Edits to an antibody Fv against a Tepidibacter ACT domain-containing protein

The target is UPF0735 ACT domain-containing protein SAMN02744037_01805, from Tepidibacter.

Target sequence: MTKKVFYLIDEEVVPEIYKKVVEVKKILSSGKVSQVTEAVKVIGISRGAFYKYKDYVFLSTNDQLGHIVTLSFFLDHTKGVLSGVLNKVADLGGNIITINQNIPIDEVASLTLTIDTKDMKVSIDELIQEVKKLKGVCSLEILSRK

Starting Fv, numbered sequentially along each chain: VH: EVQLQESGAELMKPGASVKISCKATGYTFTESYMEWIKQRPGHSLEWIGEIDAGDGETYYNEKVKGKVTFTADASSNTAYMQLSSLTSEDSAVYYCARINNGVYYWGQGTTLTVSS VL: DIELTQSPATLSVTPGDSVSLSCRASQSVNNFLHWYQQKSHESPRLLIKYADTLASGIPSRFSGSGSGTDFTLSINSVETEDFGVYFCQQFGSDPTTFGGGTKLDIK

Folding the sequences together gives this model.
Amino acid sequence: MTKKVFYLIDEEVVPEIYKKVVEVKKILSSGKVSQVTEAVKVIGISRGAFYKYKDYVFLSTNDQLGHIVTLSFFLDHTKGVLSGVLNKVADLGGNIITINQNIPIDEVASLTLTIDTKDMKVSIDELIQEVKKLKGVCSLEILSRK
Amino acid sequence: EVQLQESGAELMKPGASVKISCKATGYTFTESYMEWIKQRPGHSLEWIGEIDAGDGETYYNEKVKGKVTFTADASSNTAYMQLSSLTSEDSAVYYCARINNGVYYWGQGTTLTVSS
Amino acid sequence: DIELTQSPATLSVTPGDSVSLSCRASQSVNNFLHWYQQKSHESPRLLIKYADTLASGIPSRFSGSGSGTDFTLSINSVETEDFGVYFCQQFGSDPTTFGGGTKLDIK
Repeated sequence: MTKKVFYLIDEEVVPEIYKKVVEVKKILSSGKVSQVTEAVKVIGISRGAFYKYKDYVFLSTNDQLGHIVTLSFFLDHTKGVLSGVLNKVADLGGNIITINQNIPIDEVASLTLTIDTKDMKVSIDELIQEVKKLKGVCSLEILSRK
Repeated sequence: EVQLQESGAELMKPGASVKISCKATGYTFTESYMEWIKQRPGHSLEWIGEIDAGDGETYYNEKVKGKVTFTADASSNTAYMQLSSLTSEDSAVYYCARINNGVYYWGQGTTLTVSS
Repeated sequence: DIELTQSPATLSVTPGDSVSLSCRASQSVNNFLHWYQQKSHESPRLLIKYADTLASGIPSRFSGSGSGTDFTLSINSVETEDFGVYFCQQFGSDPTTFGGGTKLDIK
């Protein structure tokens, strides 16, 4: 099993394309634009360039030393999807602190999950990849780390 | 410095085809869209479409489907727009543009005149 | 597509006058709106980006305000070099769309 390794890089030396990828993620999460196609145009990269790096480049904040991670999901509004996500997080050692699920729109619900990762046996990125594999998980993003 | 240099003005007859070029410098050509925008005399600017300069994927305004074709050449940092079956409605200034942080950087414009 | 309605269509002023130009969007575009000046046979010149931010190299007599659906471009003490067409562009929703413009005539 190949272990993923991430590097911490000062913003001053990060290639422009990586900063643009992060900016696209930010504008989508802010709700100012709703679709990737709009977001990439506003920021000024192509959709092809965004998808090339989106799963490899992330913003690390000053509160990364904390073990509290907030995740945002879009889930299919079907039975068992939410419980499947919560069970997977718990199985990987995540301690769920808060759960916030909004009223579904067009069979899709937004979920915000705050997790204490102190006792996790896997990295947060491995947890994200495992949760993305679950049926009914439409999207997943890290909102913050504390 | 982002710079977009378009090809020169064109005088064409109805029914002909024309290819307008846009050479880009000052950014990584293959990581951005190239936008194309039309301005008829006395009309507002109208978005024609765009091309991903890296993989050649194109997106056209519904109103110009079948009229325009976008291509891009990564080795020369040049995007192209071909207009076919020209009519007087195609007489306009055509701009290429690149978006960076929401800001549009415009070429100088290519004036196309279609007259019999 | 989001429609941008500009008013007035034409405005005649004397140098030194102050003016305000309006752009109204058919639905909210947040602050994703630019203002341009265009003179005959030239490409658009960016004046105000993101509704209220002065673009580089643009004189401070230009300013922008508004968000959502209602936007204003203001020119304090118009100069003779300010003649031309002024138009807004929204880029918050695909496709990007442009206003019909306001022609500023200097008396």

All structures and binding effects described here come from computation, and none has been measured.

1. For the variant with heavy-chain Y59->E and light-chain D94->E, we'd expect stronger binding than for the starting Fv, the initial reference. In CDR-L3, D94 forms a salt bridge with target K41 but also lies against target E38, a like charge, to which its backbone hydrogen-bonds. The longer E94 keeps the bridge and leaves E38, which may relieve repulsion. Position 59, in CDR-H2, has no persistent contact before or after, so its share is unclear. Both edits carry into the new reference.

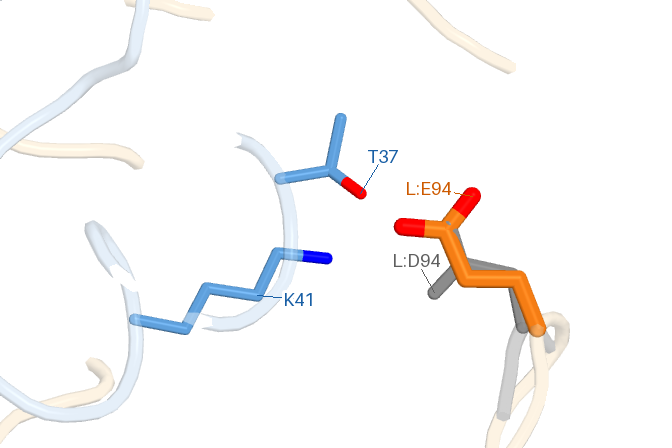
Light-chain D94->E near target T37 and K41, with the old binder laid onto the new pose; in close-ups the old side chain is gray, the new one orange and target residues blue. Each close-up shows one of several predicted models, with close polar atoms joined by dashes; the description keeps to bonds found in a majority of the models.

2. Model output for heavy-chain D52->S with light-chain F32->R and Y50->N: greatly impaired binding, with no reliable placement on the target. In the reference, D52 of CDR-H2 hydrogen-bonds to target S46 and the backbone of target G48. F32 of CDR-L1 rests on target V33, and Y50 of CDR-L2 grazes target V42. Shortening a hydrogen-bond acceptor and putting a charge beside a valine could both be costly, but the effects cannot be separated.

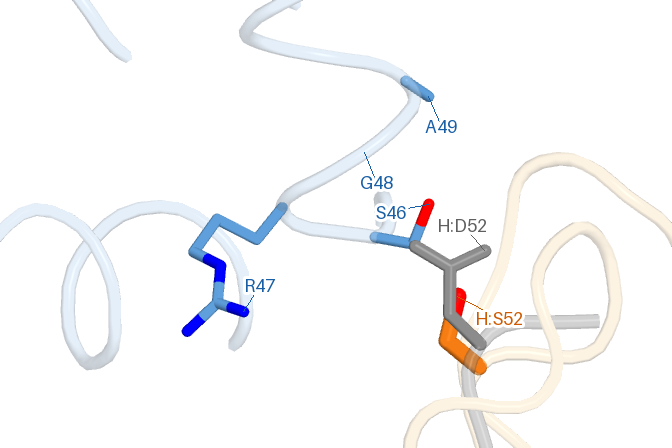
Heavy-chain D52->S with target S46, R47, G48 and A49.

3. With heavy-chain S32->G and G102->R and light-chain Y50->R, binding is predicted to fall far below the reference, and no dependable pose emerges. S32, in CDR-H1, and Y50 touch the target only lightly, whereas G102 of CDR-H3 makes a backbone-to-backbone hydrogen bond with target K41. Such a close approach may leave little room for a side chain. The arginines also bring positive charge to a lysine-rich surface.

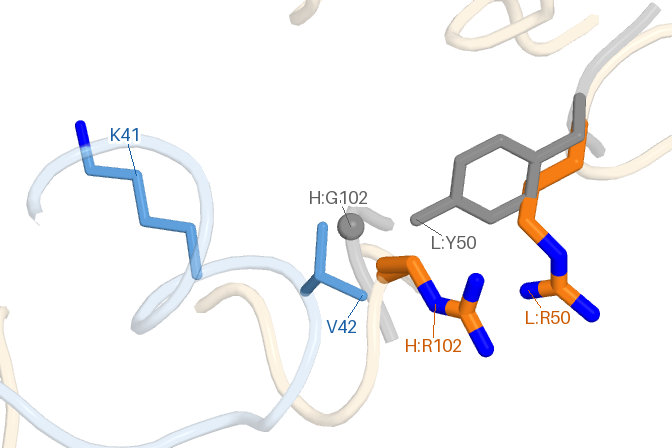
Heavy-chain G102->R and light-chain Y50->R near target K41 and V42, with the variant laid onto the earlier design's pose.

4. Heavy-chain Y33->H and R98->S with light-chain Y50->N are predicted to be strongly unfavorable, leaving the complex without a well-defined arrangement. Y33 of CDR-H1 lies against target K41 and S46 and hydrogen-bonds to the backbone of target R47. R98 of CDR-H3 sits near the like charge of target K20, but also bonds to the backbone of target G44. Any relief of repulsion seems outweighed by the other changes, perhaps including the loss of that bond.

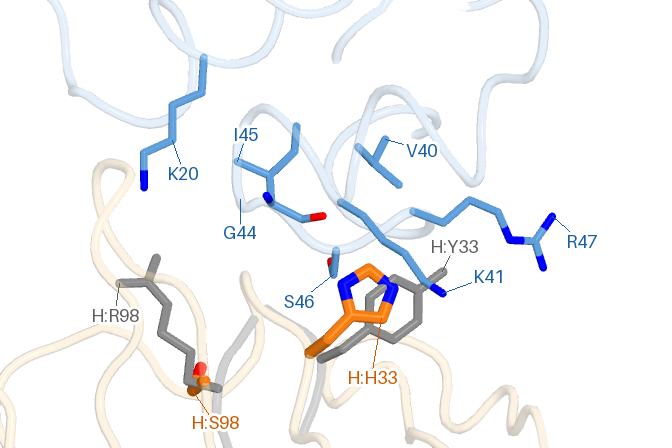
Heavy-chain Y33->H and R98->S with target K20, V40, K41 and G44 to R47.

5. In this binder, heavy-chain E31->L, E50->Q and N101->M together reduce predicted binding. L31, in CDR-H1, keeps the contact with target I17 and the backbone bond to target S46, and adds target A49. In CDR-H3, the backbone bond of residue 101 moves from target V42 to I43. In CDR-H2, Q50 replaces a salt bridge to target K41 with a hydrogen bond and side-chain contact. Losing that charge pair is a plausible cost, although heavy-chain G102 also loses its bond to the same lysine.

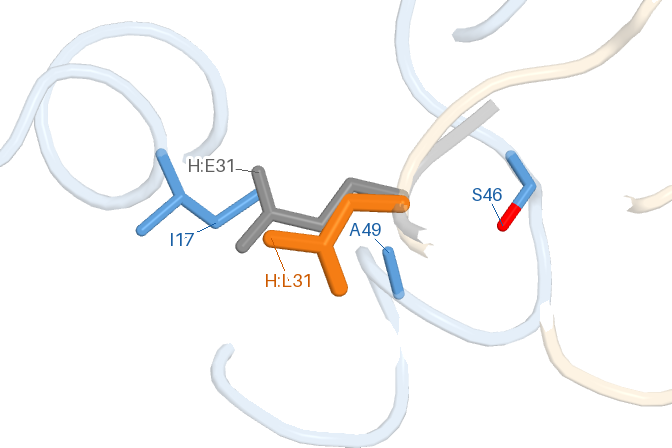
Heavy-chain E31->L with target I17, S46 and A49.

6. One would expect the variant with heavy-chain S32->Y and G102->K to bind far more weakly than the reference. It cannot be placed on the target with confidence. S32 skims the target loop from G44 to S46, where a tyrosine may not fit. As in design 3, a long cation replaces G102, whose backbone meets target K41. Both results suggest crowding or repulsion there, though neither isolates it.

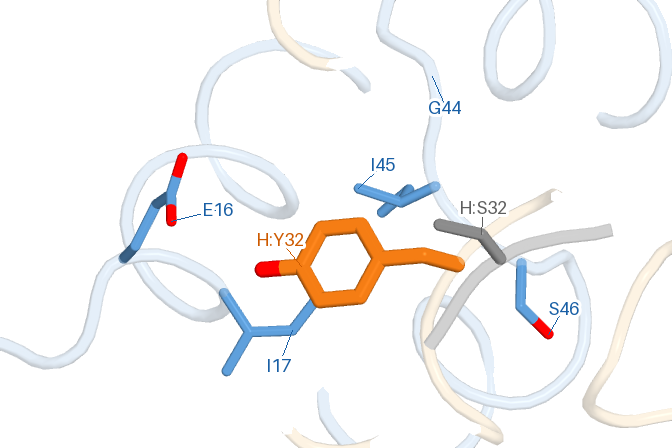
Heavy-chain S32->Y with target E16, I17, G44, I45 and S46.

7. For heavy-chain E31->N with light-chain F91->E, we'd expect much weaker binding than the reference's, and the modelled pose is unreliable. E31 lies along target I17, and asparagine offers less hydrocarbon for that contact. F91 of CDR-L3 only brushes target V42 in the reference, but a carboxylate in its place could be hard to bury beside a valine. Either edit may be responsible.

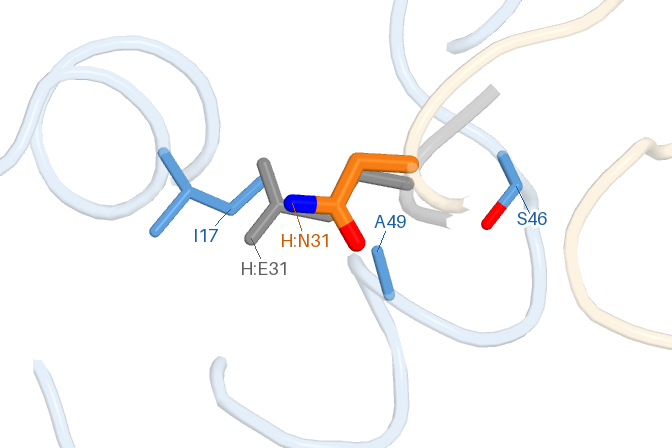
Heavy-chain E31->N with target I17, S46 and A49.

8. Model output for heavy-chain N101->F with light-chain E94->S: improved binding. N101 offers only a backbone bond to target V42. F101 bonds through its backbone to target I43 and lays its ring against target E16, K19, K20 and E23. These helical residues are charged, but their hydrocarbon stems can support an aromatic ring, which probably explains part of the gain.

S94 gives up the salt bridge to target K41 and makes a backbone hydrogen bond to target E38, while heavy-chain E59 now pairs with the lysine. Heavy-chain D52 loses its hydrogen bonds to target S46 and G48. Both edits are kept, and this design becomes the reference.

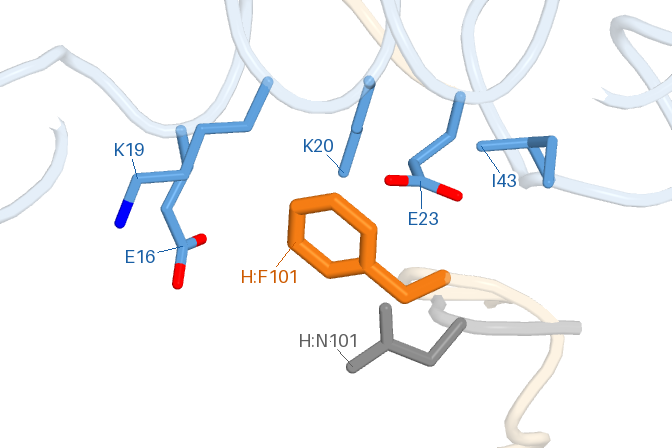
Heavy-chain N101->F with target E16, K19, K20, E23 and I43, the old binder laid onto the new pose.

9. The variant with heavy-chain S32->D and D52->G and light-chain Y50->N is predicted to underperform the reference. D32 gains a salt bridge with target K20, while G52 and N50 lose slight contacts, with target S46 and R47 and with target I43 respectively. The contacts do not readily explain the decline. Desolvating the aspartate or loosening CDR-H2 with a glycine might cost more than the bridge returns.

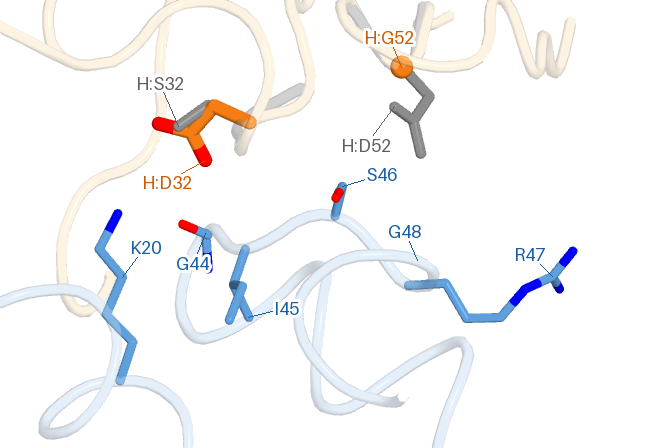
Heavy-chain S32->D and D52->G with target K20 and G44 to G48.

10. Heavy-chain D52->K and F101->G with light-chain G92->F are predicted to be highly unfavorable, and yield no trustworthy pose. G101 removes the ring that covers the target helix from E16 to E23. K52 puts a positive charge near target R47, and F92 adds bulk in CDR-L3 where glycine just reaches target V33 and V42. Each is a credible liability.

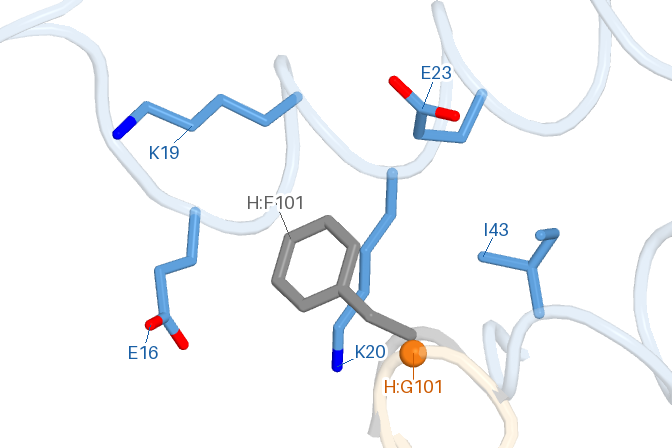
Heavy-chain F101->G with target E16, K19, K20, E23 and I43, the variant laid onto the earlier design's pose.

11. In this binder, heavy-chain E31->Q with light-chain S94->D lowers predicted binding. Q31 reproduces the contacts of E31 with target I17, S46 and A49. D94 regains a salt bridge to target K41, but loses the backbone bond to target E38 and brings a like charge close to it. This echoes the starting Fv and suggests that aspartate suits the position poorly, although a cost from neutralizing E31 cannot be excluded.

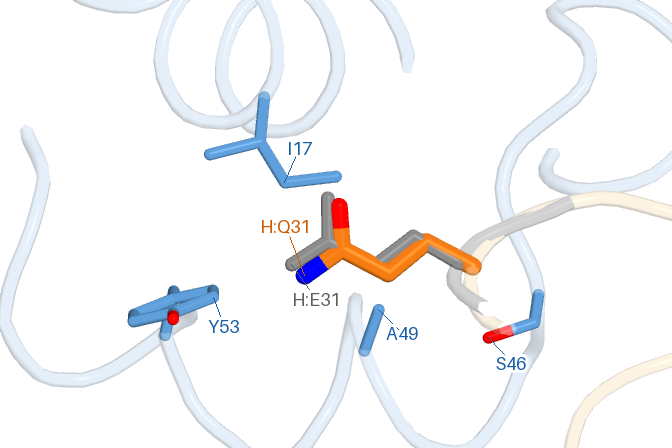
Heavy-chain E31->Q with target I17, S46, A49 and Y53.

12. One would expect heavy-chain D55->T with light-chain S93->P to make binding much weaker than the reference's. Residue 55, in CDR-H2, has no lasting contact in either form. P93 loses a marginal contact with target E38, and light-chain N30 loses its hydrogen bond to the backbone of target K32. These small changes hardly account for so large a drop. Proline may distort CDR-L3, or the lost negative charge may matter at a distance.

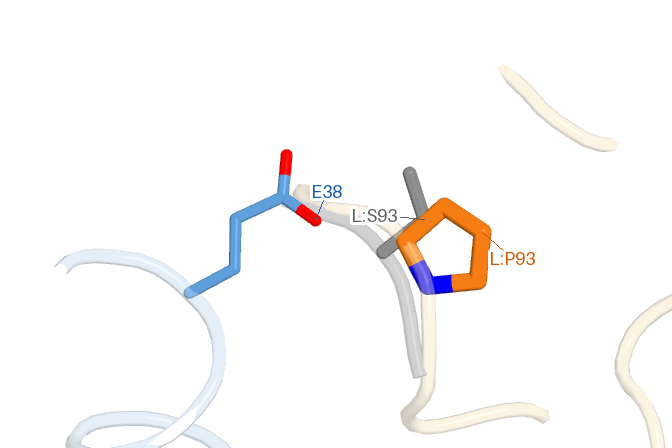
Light-chain S93->P with target E38.

13. For heavy-chain E59->Y with N100->E, we'd expect weaker binding than the reference's. In CDR-H3, E100 turns a hydrogen bond with target K20 into a salt bridge. Restoring Y59, however, reduces a salt bridge with target K41 to a glancing contact. The exchange suggests that pairing with K41 is worth more, or that an acid is poorly accommodated at position 100.

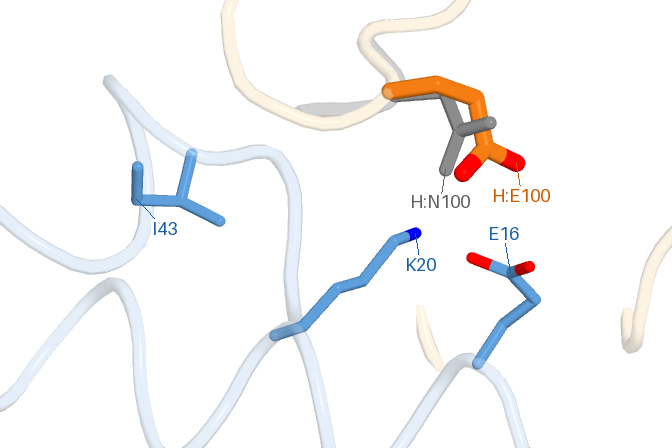
Heavy-chain N100->E with target E16, K20 and I43.

14. Model output for heavy-chain S32->G and E50->D with light-chain N31->D: improved binding. In CDR-L1, D31 converts a faint contact with target K32 into a salt bridge, the most evident gain. D50 keeps the bridge to target K41 with a shorter side chain that no longer lies along the lysine. G32 remains in light contact with target G44 and S46, so this edit need not have caused the drop in design 3. Heavy-chain D52 settles against target S46, while heavy-chain Y33 loses its bond to target R47. All three edits pass into the new reference.

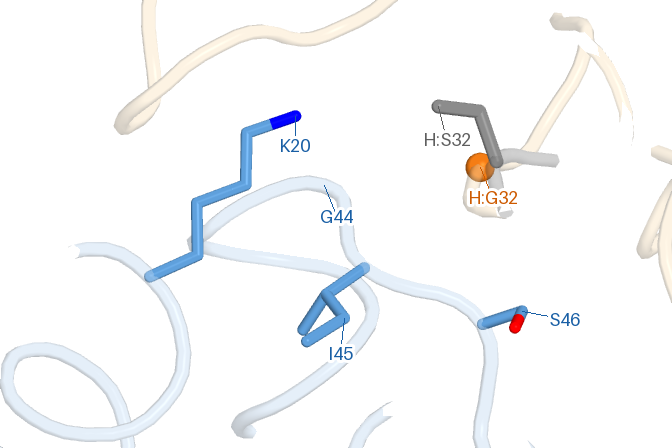
Heavy-chain S32->G with target K20, G44, I45 and S46.

15. With heavy-chain G32->S and Y33->H, predicted binding roughly parallels the reference, which is retained. S32 makes the same slight contacts as glycine. H33 stays against target K41 but loses the tyrosine's contacts with target I45 and S46. Unless the edits offset each other, both positions tolerate these alternatives. That points to the other two edits for the gain in design 14, and argues against Y33->H as the sole problem in design 4.

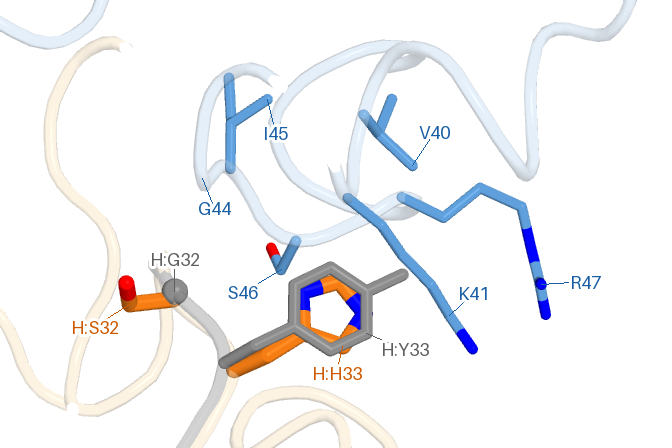
Heavy-chain Y33->H and G32->S with target V40, K41 and G44 to R47.

16. Heavy-chain D52->E and F101->S with light-chain F91->Q are predicted to be very unfavorable, and the reference stands. E52 adds a salt bridge to target R47. S101 keeps the backbone bond to target I43 and hydrogen-bonds to target E23, but the ring's broad contact with the helix is gone. Q91 only grazes target V42, against which F91 rests in the reference. The new polar contacts apparently cannot replace the two aromatic rings.

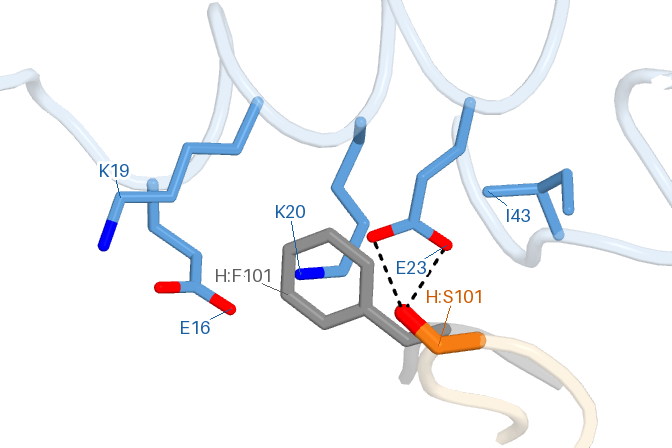
Heavy-chain F101->S with target E16, K19, K20, E23 and I43.

Design 14 is the best overall. It carries heavy-chain S32->G, E50->D, Y59->E and N101->F, and light-chain N31->D and D94->S. Its predicted binding is far better than that of the starting Fv, although the modelled interface is only moderately confident.

Final Fv: VH: EVQLQESGAELMKPGASVKISCKATGYTFTEGYMEWIKQRPGHSLEWIGDIDAGDGETEYNEKVKGKVTFTADASSNTAYMQLSSLTSEDSAVYYCARINFGVYYWGQGTTLTVSS VL: DIELTQSPATLSVTPGDSVSLSCRASQSVNDFLHWYQQKSHESPRLLIKYADTLASGIPSRFSGSGSGTDFTLSINSVETEDFGVYFCQQFGSSPTTFGGGTKLDIK

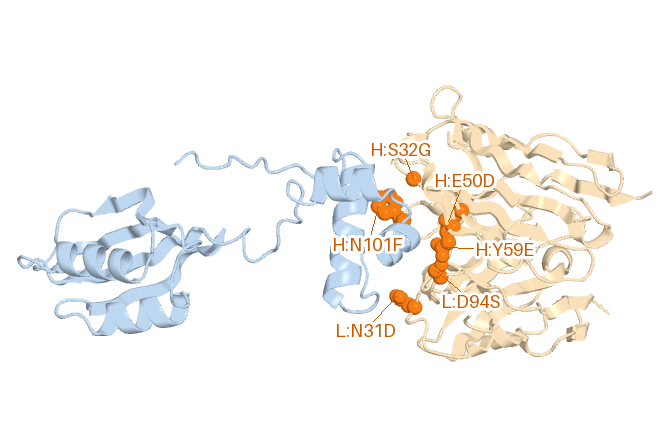
The whole final complex, with the target in pale blue, the binder in pale orange and side chains that differ from the start as orange spheres.

For this target, the predictions favor well-placed acids combined with aromatic cover, with the caution that every edit was made alongside others. Acids at heavy-chain 50 and 59 pair with target K41, and one at light-chain 31 pairs with target K32. Phenylalanine suits heavy-chain 101, against the target helix from E16 to E23, light-chain 91, against target V42, and light-chain 32, against target I27, K32 and V33. Light-chain 94 appears best as a small, neutral residue beside target E38.

The predictions also favor glycine at heavy-chain 102, where the backbone meets the target, glycine or serine at heavy-chain 32, and tyrosine or histidine at heavy-chain 33. Heavy-chain E31, D52, R98 and N100 are best retained, since no design replacing them improves. Changes to avoid include added positive charge near target K41 or R47, bulk at the close approaches, loss of the phenylalanines and possibly proline at light-chain 93. A new salt bridge is not sufficient in itself: designs adding one to target K20 or R47 while giving up other contacts are all predicted to bind more weakly.